Side-chain changes in a minibinder against Cu-Zn superoxide dismutase

The target is Cu-Zn superoxide dismutase: MVNALVLLKGAVSGLIMFSQEYGIAGTNISGKISGLAPGKHGFHIHESGNITAGCTGAGSHYNPFNLTHGSPADTNRHVGDLGNILADSNGVALFNFTDPLVALAGRYSVVGRAVVIHADEDDLGKGGFTDSLTTGHAGGRVACGVISVVRPN

The starting minibinder is: SEERIRELREGLSDLEDAAEMFEQFIENAKKKGAEKSPEGRKQLKKARKQYNNIIAKAEERKRLLAEAAQ

Structure prediction before any mutation:
């Protein structure tokens, strides 16, 4: 098992866990995030973990295969295109899913890159806006954190 | 042109790597018994569709590359 974590601190706070069986495709992604406005929020892995000057430093969606933005179920998607998380009326989002393209080891590893949570819903490439096929028209970045490997015992 | 040929080769390599990741995901899910549950069968159906579409894109690039190399 390779495990990684993202810790979000601030008004939007929480923990995101990544788990992958070593040498086997498919990564489980689970988490609990608080402080979100109720509703759907774009949830993406961005290419850079250098968020020292804020979330804009994370750059663009991680897109090693040069495809357009989509949902996790689409053929055209970035590796970082993880869809939306849903915050309830208390501002809490809970999620647990497995993604075929996210990897914690090898050439396409997301370790050291950043998760970014967006202000608005990701239109999954279908909204008809200029930026639907690049960012999903998901708006600003309300939280971000670096994907860090959990040290094995 | 040589630039177009280079772009086609790089795009093909990217698509082949993505296809391999989907294929390995499908194989592993089947070994873990995904075909035995409704949720697992739904997961496999989505992944197979993604795999097939990536393969189709790769095959188109192979045809374009062969034409450009003549």
């Amino acid at each position: 098992m390779v495990n990684a974590l993202v810790l979000l601190k601030g008004a939007v706070s929480g923990l995101i866990m990544f788990s992958q069986e070593y040498g086997i495709a498919g990564t489980n992604i689970s988490g609990k995030i608080s402080g979100l406005a109720p509703g759907k929020h774009g949830f993406h892995i961005h290419e850079s973990g250098n968020i020292t000057a804020g979330c804009t430093g994370a750059g663009s969606h991680y897109n090693p295969f040069n495809l357009t933005h989509g949902s996790p179920a689409d053929t055209n998607r970035h590796v970082g295109d993880l869809g939306n998380i849903l915050a309830d009326s208390n501002g809490v989002a809970l999620f647990n899913f497995t993604d075929p393209l996210v990897a914690l080891a090898g050439r396409y590893s997301v370790v050291g890159r950043a998760v970014v949570i967006h202000a608005d819903e990701d239109d999954l490439g279908k909204g008809g806006f200029t930026d639907s096929l690049t960012t999903g028209h998901a708006g600003g970045r309300v939280a971000c954190g670096v994907i860090s490997v959990v040290r094995p015992n | 042109s040589e630039e177009r040929i280079r772009e086609l080769r790089e795009g093909l390599s990217d698509l082949e790597d993505a296809a391999e990741m989907f294929e390995q995901f499908i194989e592993n899910a089947k070994k873990k018994g995904a075909e035995k549950s409704p949720e697992g069968r739904k997961q496999l159906k989505k992944a197979r569709k993604q795999y097939n579409n990536i393969i189709a894109k790769a095959e188109e690039r192979k045809r374009l590359l062969a034409e450009a190399a003549q």

All structures and binding effects here are model predictions, and experiments might show otherwise.

The first design changes binder Asp17 to Glu, in helix 1, and scores far below the starting sequence, which remains the current lead. Asp17 forms a salt bridge with target Arg107 and both hydrogen-bonds to and packs against target Tyr108. Glutamate keeps the charge but adds a methylene group, which may put the carboxylate out of register with these partners. The variant cannot be placed reliably on the target, so this is only an inference.

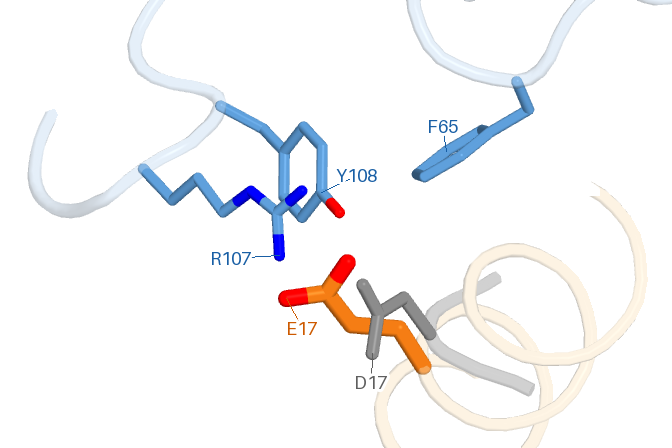
Binder Asp17 (gray) to Glu (orange), overlaid on the earlier design's pose, with target Phe65, Arg107 and Tyr108 in blue. In every panel, a dashed line is a polar contact in that particular model; the discussion ignores those that don't recur across predictions.

Changing binder Phe25 to Val, further along helix 1, greatly reduces predicted binding. The phenyl ring lies against target Ala25, Gly26, Thr98 and Pro100, a patch where loop and strand residues meet. The variant has no dependable pose, but a short, branched valine probably cannot cover so broad a surface.

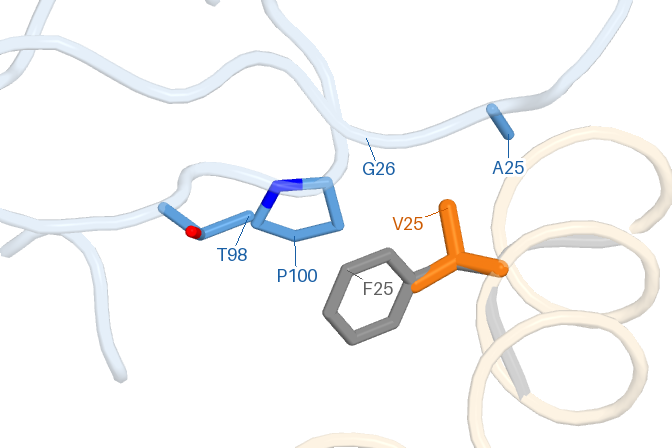
Binder Phe25 to Val, overlaid on the earlier pose, with target Ala25, Gly26, Thr98 and Pro100.

With binder Asp14 to Asn and Lys31 to Arg, both in helix 1, predicted affinity increases, and this design becomes the current lead. Asp14 only rests against target Phe65. Asn14 keeps that contact and adds hydrogen bonds to target Arg107, Tyr108 and the backbone of Pro64, plausibly because an amide can donate as well as accept them. Binder position 31 makes no lasting contact as either lysine or arginine. The contacts point to Asn14, but the changes are not tested separately, and both carry forward.

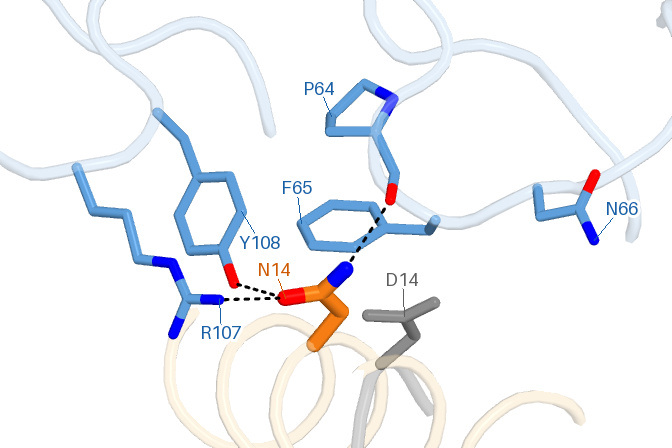
Binder Asp14 to Asn, with target Pro64, Phe65, Asn66, Arg107 and Tyr108.

A design with binder Arg61 to Val, in helix 2, scores below the current lead. Arg61 only grazes target Asn66, and the variant's placement is uncertain, so the contacts do not explain the loss. Valine's weak preference for helices is one possible cause.

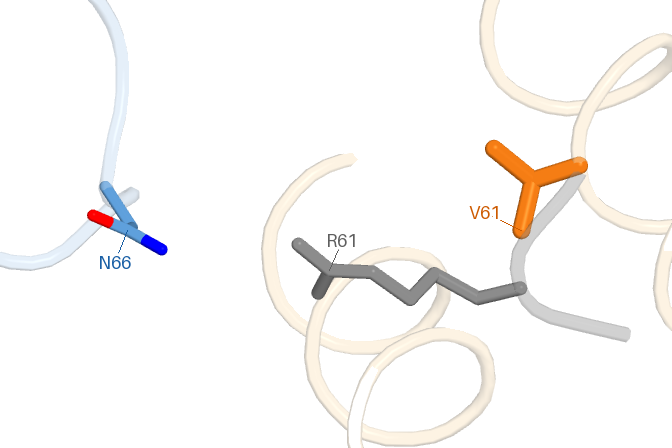
Binder Arg61 to Val, with target Asn66.

Changing binder Ala18 to Met, in helix 1, greatly improves predicted binding, and Met18 joins Asn14 and Arg31 in the current lead. Alanine reaches only target Phe65, whereas methionine also reaches target Leu67. The longer, flexible side chain seems to cover nonpolar loop surface that a methyl group leaves exposed. Other contacts shift as well. Binder Asn14 trades its hydrogen bonds to target Pro64, Arg107 and Tyr108 for one to the backbone of target Phe65, while target Thr75 gains a hydrogen bond from binder Asn53 and packing from binder Lys57.

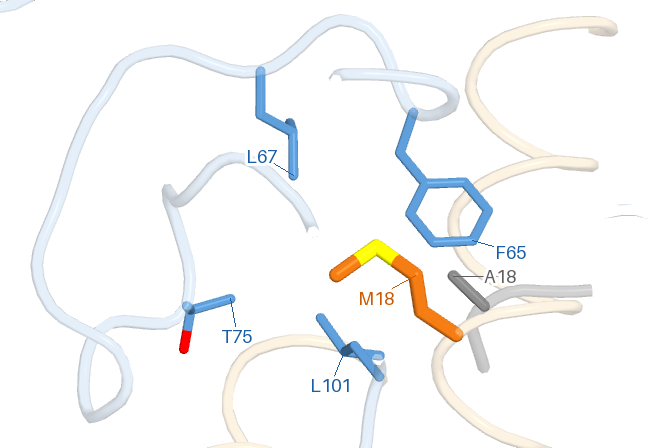
Binder Ala18 to Met, with target Phe65, Leu67, Thr75 and Leu101.

When binder Phe22 to Met in helix 1 is combined with Asn53 to Thr in helix 2, predicted affinity decreases sharply. Met22 touches target Pro100 and Leu101 as phenylalanine does, although a flexible chain may fit them less well than a flat ring. Thr53 stays against target Thr75 but loses the hydrogen bond, and new packing there by binder Ile54 does not compensate. Either change, or both, could be responsible.

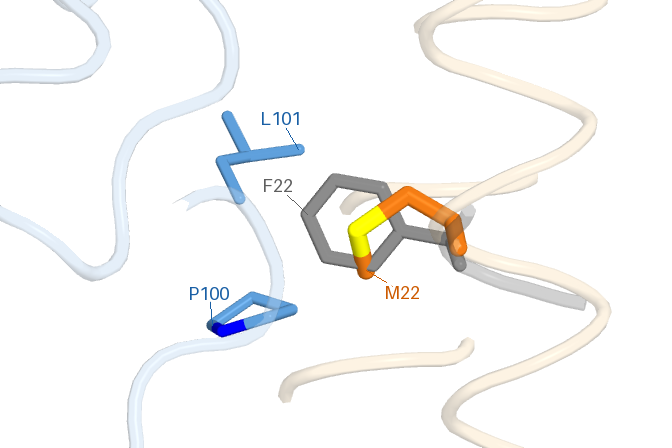
Binder Phe22 to Met, with target Pro100 and Leu101.

The next design pairs binder Asn14 to Tyr with Gln50 to Tyr and scores far below the current lead. Both amides bond to the target's main chain: Asn14 at Phe65, and Gln50, from helix 2, at Pro72 and Asp74. Gln50 also lies against target Ala73 and Asp74. No reliable pose emerges for the variant, but bulky rings may be unable to reproduce such close polar contacts. The share of each change is unknown.

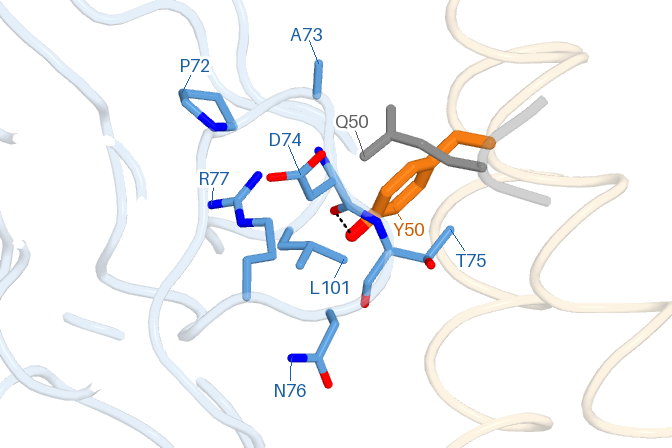
Binder Gln50 to Tyr, with the target loop from Pro72 to Arg77 and target Leu101.

Binder Asp17 to Tyr together with Phe22 to His leaves predicted binding essentially unchanged, and the current lead is kept. Tyr17 gives up the salt bridge to target Arg107 and the hydrogen bond to target Tyr108, and sits against the rings of target Phe65 and Tyr108. His22 keeps the contacts with target Pro100 and Leu101. Binder Met18 now reaches target Leu101, binder Met21 and Gln24 engage target Ala25, and binder Asn14 loses its backbone hydrogen bond. Added packing appears to offset the lost polar contacts, so the salt bridge is not indispensable.

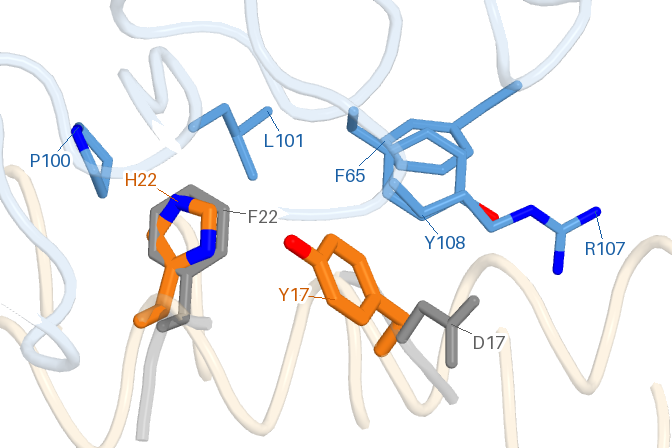
Binder Asp17 to Tyr and Phe22 to His, with target Phe65, Pro100, Leu101, Arg107 and Tyr108.

With binder Asp17 to Thr and Gln50 to Asp, predicted binding is reduced. Thr17 touches target Phe65 and Tyr108, but offers neither aspartate's charge nor tyrosine's broad face. Asp50 hydrogen-bonds to target Thr75 in place of the backbone of target Pro72 and Asp74, perhaps because it is shorter than glutamine and lacks a donor group. Binder Lys46 picks up a bond to the backbone of target Pro72, and some packing shifts elsewhere, without making up the difference. Neither change can be blamed alone.

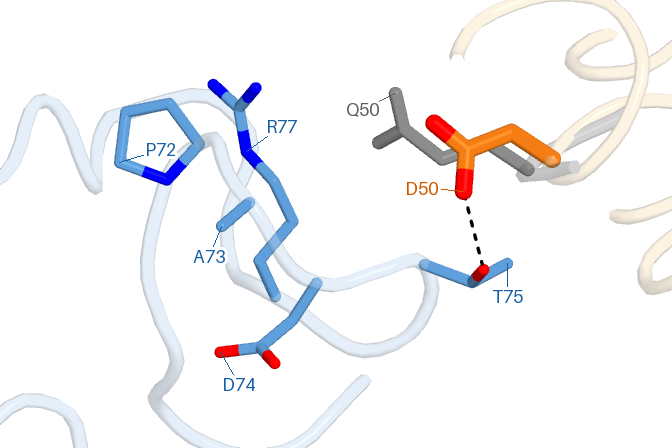
Binder Gln50 to Asp, with target Pro72, Ala73, Asp74, Thr75 and Arg77.

Changing binder Asn14 to Met and Met21 to Trp, both in helix 1, brings a large decrease in predicted affinity. Met14 still touches target Phe65 but no longer bonds to its backbone. Met21 spans target Phe65 and Leu101, whereas Trp21 leaves both for target Ala25 and Ala103. The indole may be too large for the space methionine occupies, though the lost hydrogen bond could matter too.

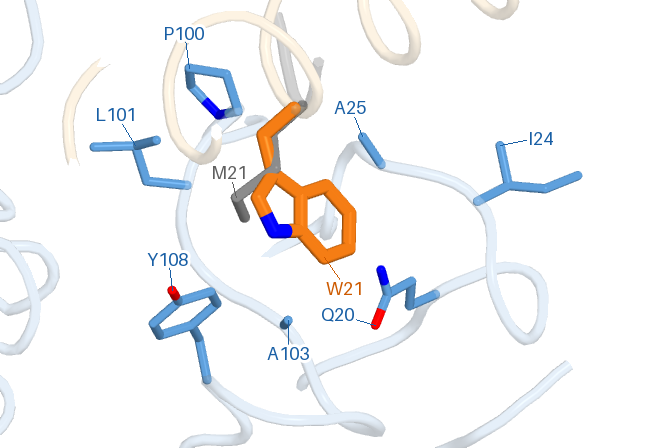
Binder Met21 to Trp, with target residues including Ala25, Pro100, Leu101, Ala103 and Tyr108.

On its own, binder Phe25 to Gln scores far below the current lead. The change removes the ring that covers target Ala25, Gly26, Thr98 and Pro100, and the resulting pose is uncertain. Since a small nonpolar residue and a longer polar one both fare poorly here, this patch seems to favor a broad, flat hydrophobic side chain.

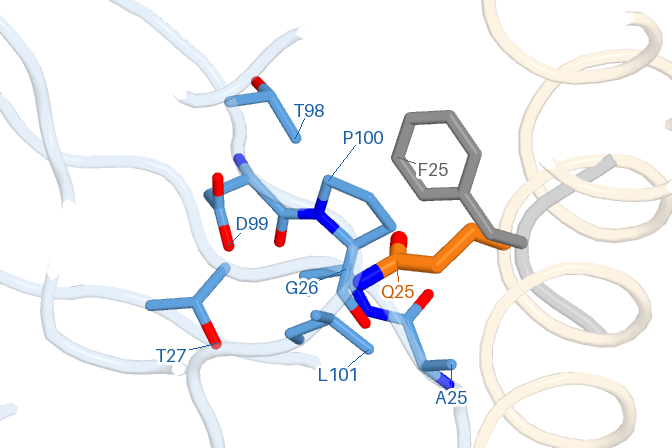
Binder Phe25 to Gln, overlaid on the earlier pose, with target Ala25 through Thr27 and Thr98 through Leu101.

Binder Lys32 to Ala, in helix 1, reduces predicted binding. Lysine forms a salt bridge with target Glu21, while alanine makes no persistent contact with the target. As this is the only change, the missing charge pair is the likely cause.

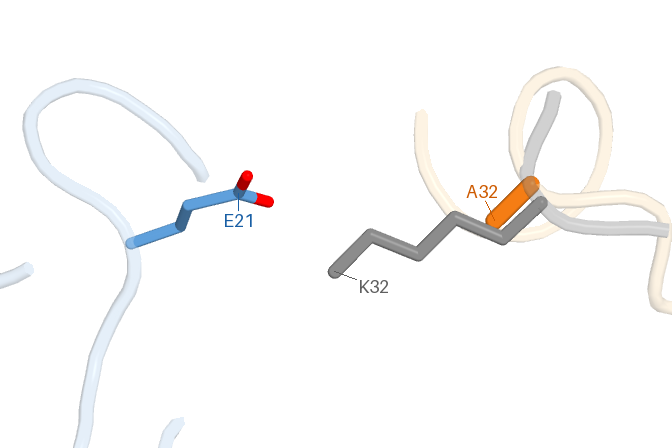
Binder Lys32 to Ala, with target Glu21.

In a design with binder Lys32 to Glu and Gln50 to Asp, predicted affinity decreases steeply. The variant has no trustworthy pose, so any explanation rests on the old contacts. Glu32 would face target Glu21 with a like charge, and Asp50 would bring a carboxylate near target Asp74 while removing the amide that bonds to that loop's backbone. Both could contribute.

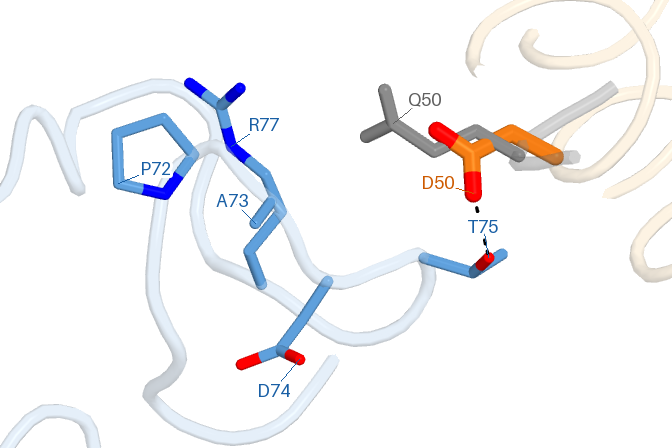
Binder Gln50 to Asp, beside target Pro72 through Thr75 and Arg77.

Combining binder Arg6 to Thr with Asn28 to Ile, both in helix 1, gives a design that scores below the current lead. Position 6 has no stable contact with the target before or after, and Ile28 lies against target Ile24 just as asparagine does. The contacts leave this result unexplained.

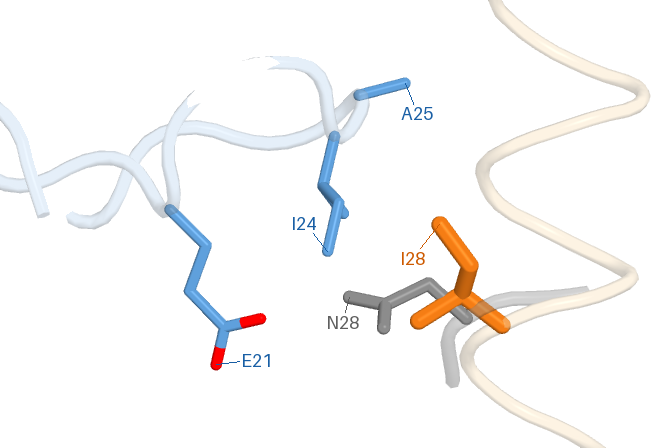
Binder Asn28 to Ile, with target Glu21, Ile24 and Ala25.

With binder Asp17 to Tyr and Ile54 to Leu, predicted binding is about the same, and neither change is carried forward. Tyr17 again exchanges aspartate's polar contacts for packing against target Phe65 and Tyr108, with the same shifts at binder Asn14, Met18, Met21 and Gln24 as in the earlier Tyr17 design. In helix 2, Leu54 settles against target Thr75, which isoleucine only brushes. The two designs suggest that tyrosine is a roughly even trade at position 17, although it is never tested alone.

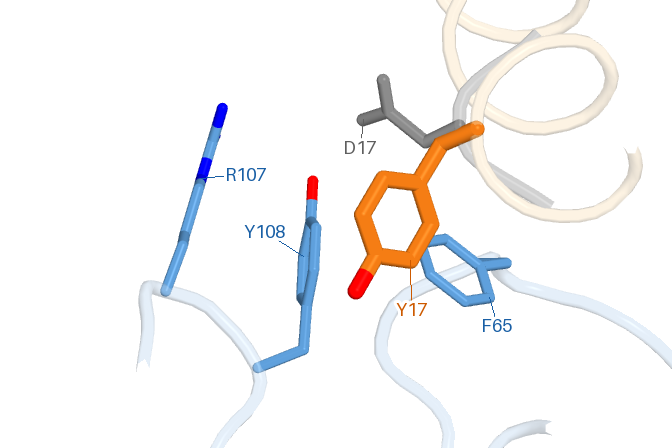
Binder Asp17 to Tyr, with target Phe65, Arg107 and Tyr108.

Changing binder Met18 to Leu and Gln50 to Leu greatly reduces predicted binding. Branched leucine may not follow methionine's path across target Phe65 and Leu67, and at position 50 its side chain cannot hydrogen-bond to the backbone of target Pro72 and Asp74. The variant cannot be placed with confidence, and the two effects cannot be separated.

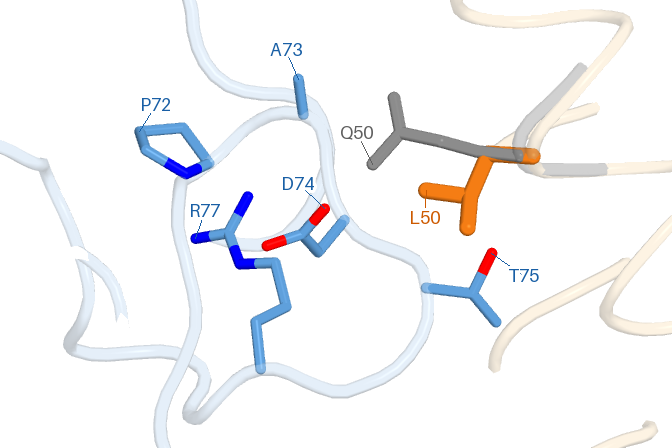
Binder Gln50 to Leu, overlaid on the earlier pose, with target Pro72 through Thr75 and Arg77.

The best design overall carries Asp14 to Asn, Ala18 to Met and Lys31 to Arg. It scores far above the starting sequence, and its interface is predicted with confidence.

Its sequence is: SEERIRELREGLSNLEDMAEMFEQFIENAKRKGAEKSPEGRKQLKKARKQYNNIIAKAEERKRLLAEAAQ

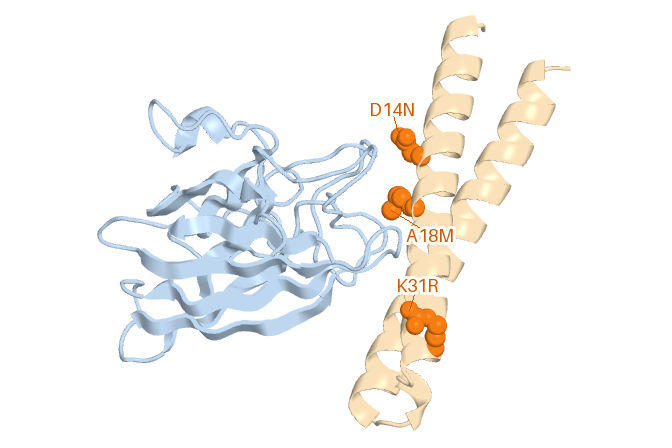
The whole final complex, with the target in pale blue, the binder in pale orange and the side chains that differ from the start as orange spheres.

The predictions favor a binder that lays a hydrophobic helix face across the target's loops. On helix 1, Met18 reaches target Phe65 and Leu67, Met21 spans target Phe65 and Leu101, Phe22 meets target Pro100 and Leu101, and Phe25 covers target Ala25, Gly26, Thr98 and Pro100. Single changes give the clearest support to methionine at 18 and phenylalanine at 25. A ring may also be preferred at 22, where histidine is tolerated alongside Tyr17.

Around this core, the predictions favor polar side chains of suitable length and charge. These are amides at binder positions 14 and 50 for the target's loop backbone, asparagine at 53 for target Thr75, and a positive charge at 32 for target Glu21, although the evidence at 14, 50 and 53 comes from paired changes. Binder position 17 suits aspartate, facing target Arg107 and Tyr108, or apparently tyrosine. The changes to avoid are glutamate at 17, valine or glutamine at 25, loss of the positive charge at 32 and valine at 61. With less certainty, the predictions also argue against tryptophan at 21 and against replacing Gln50.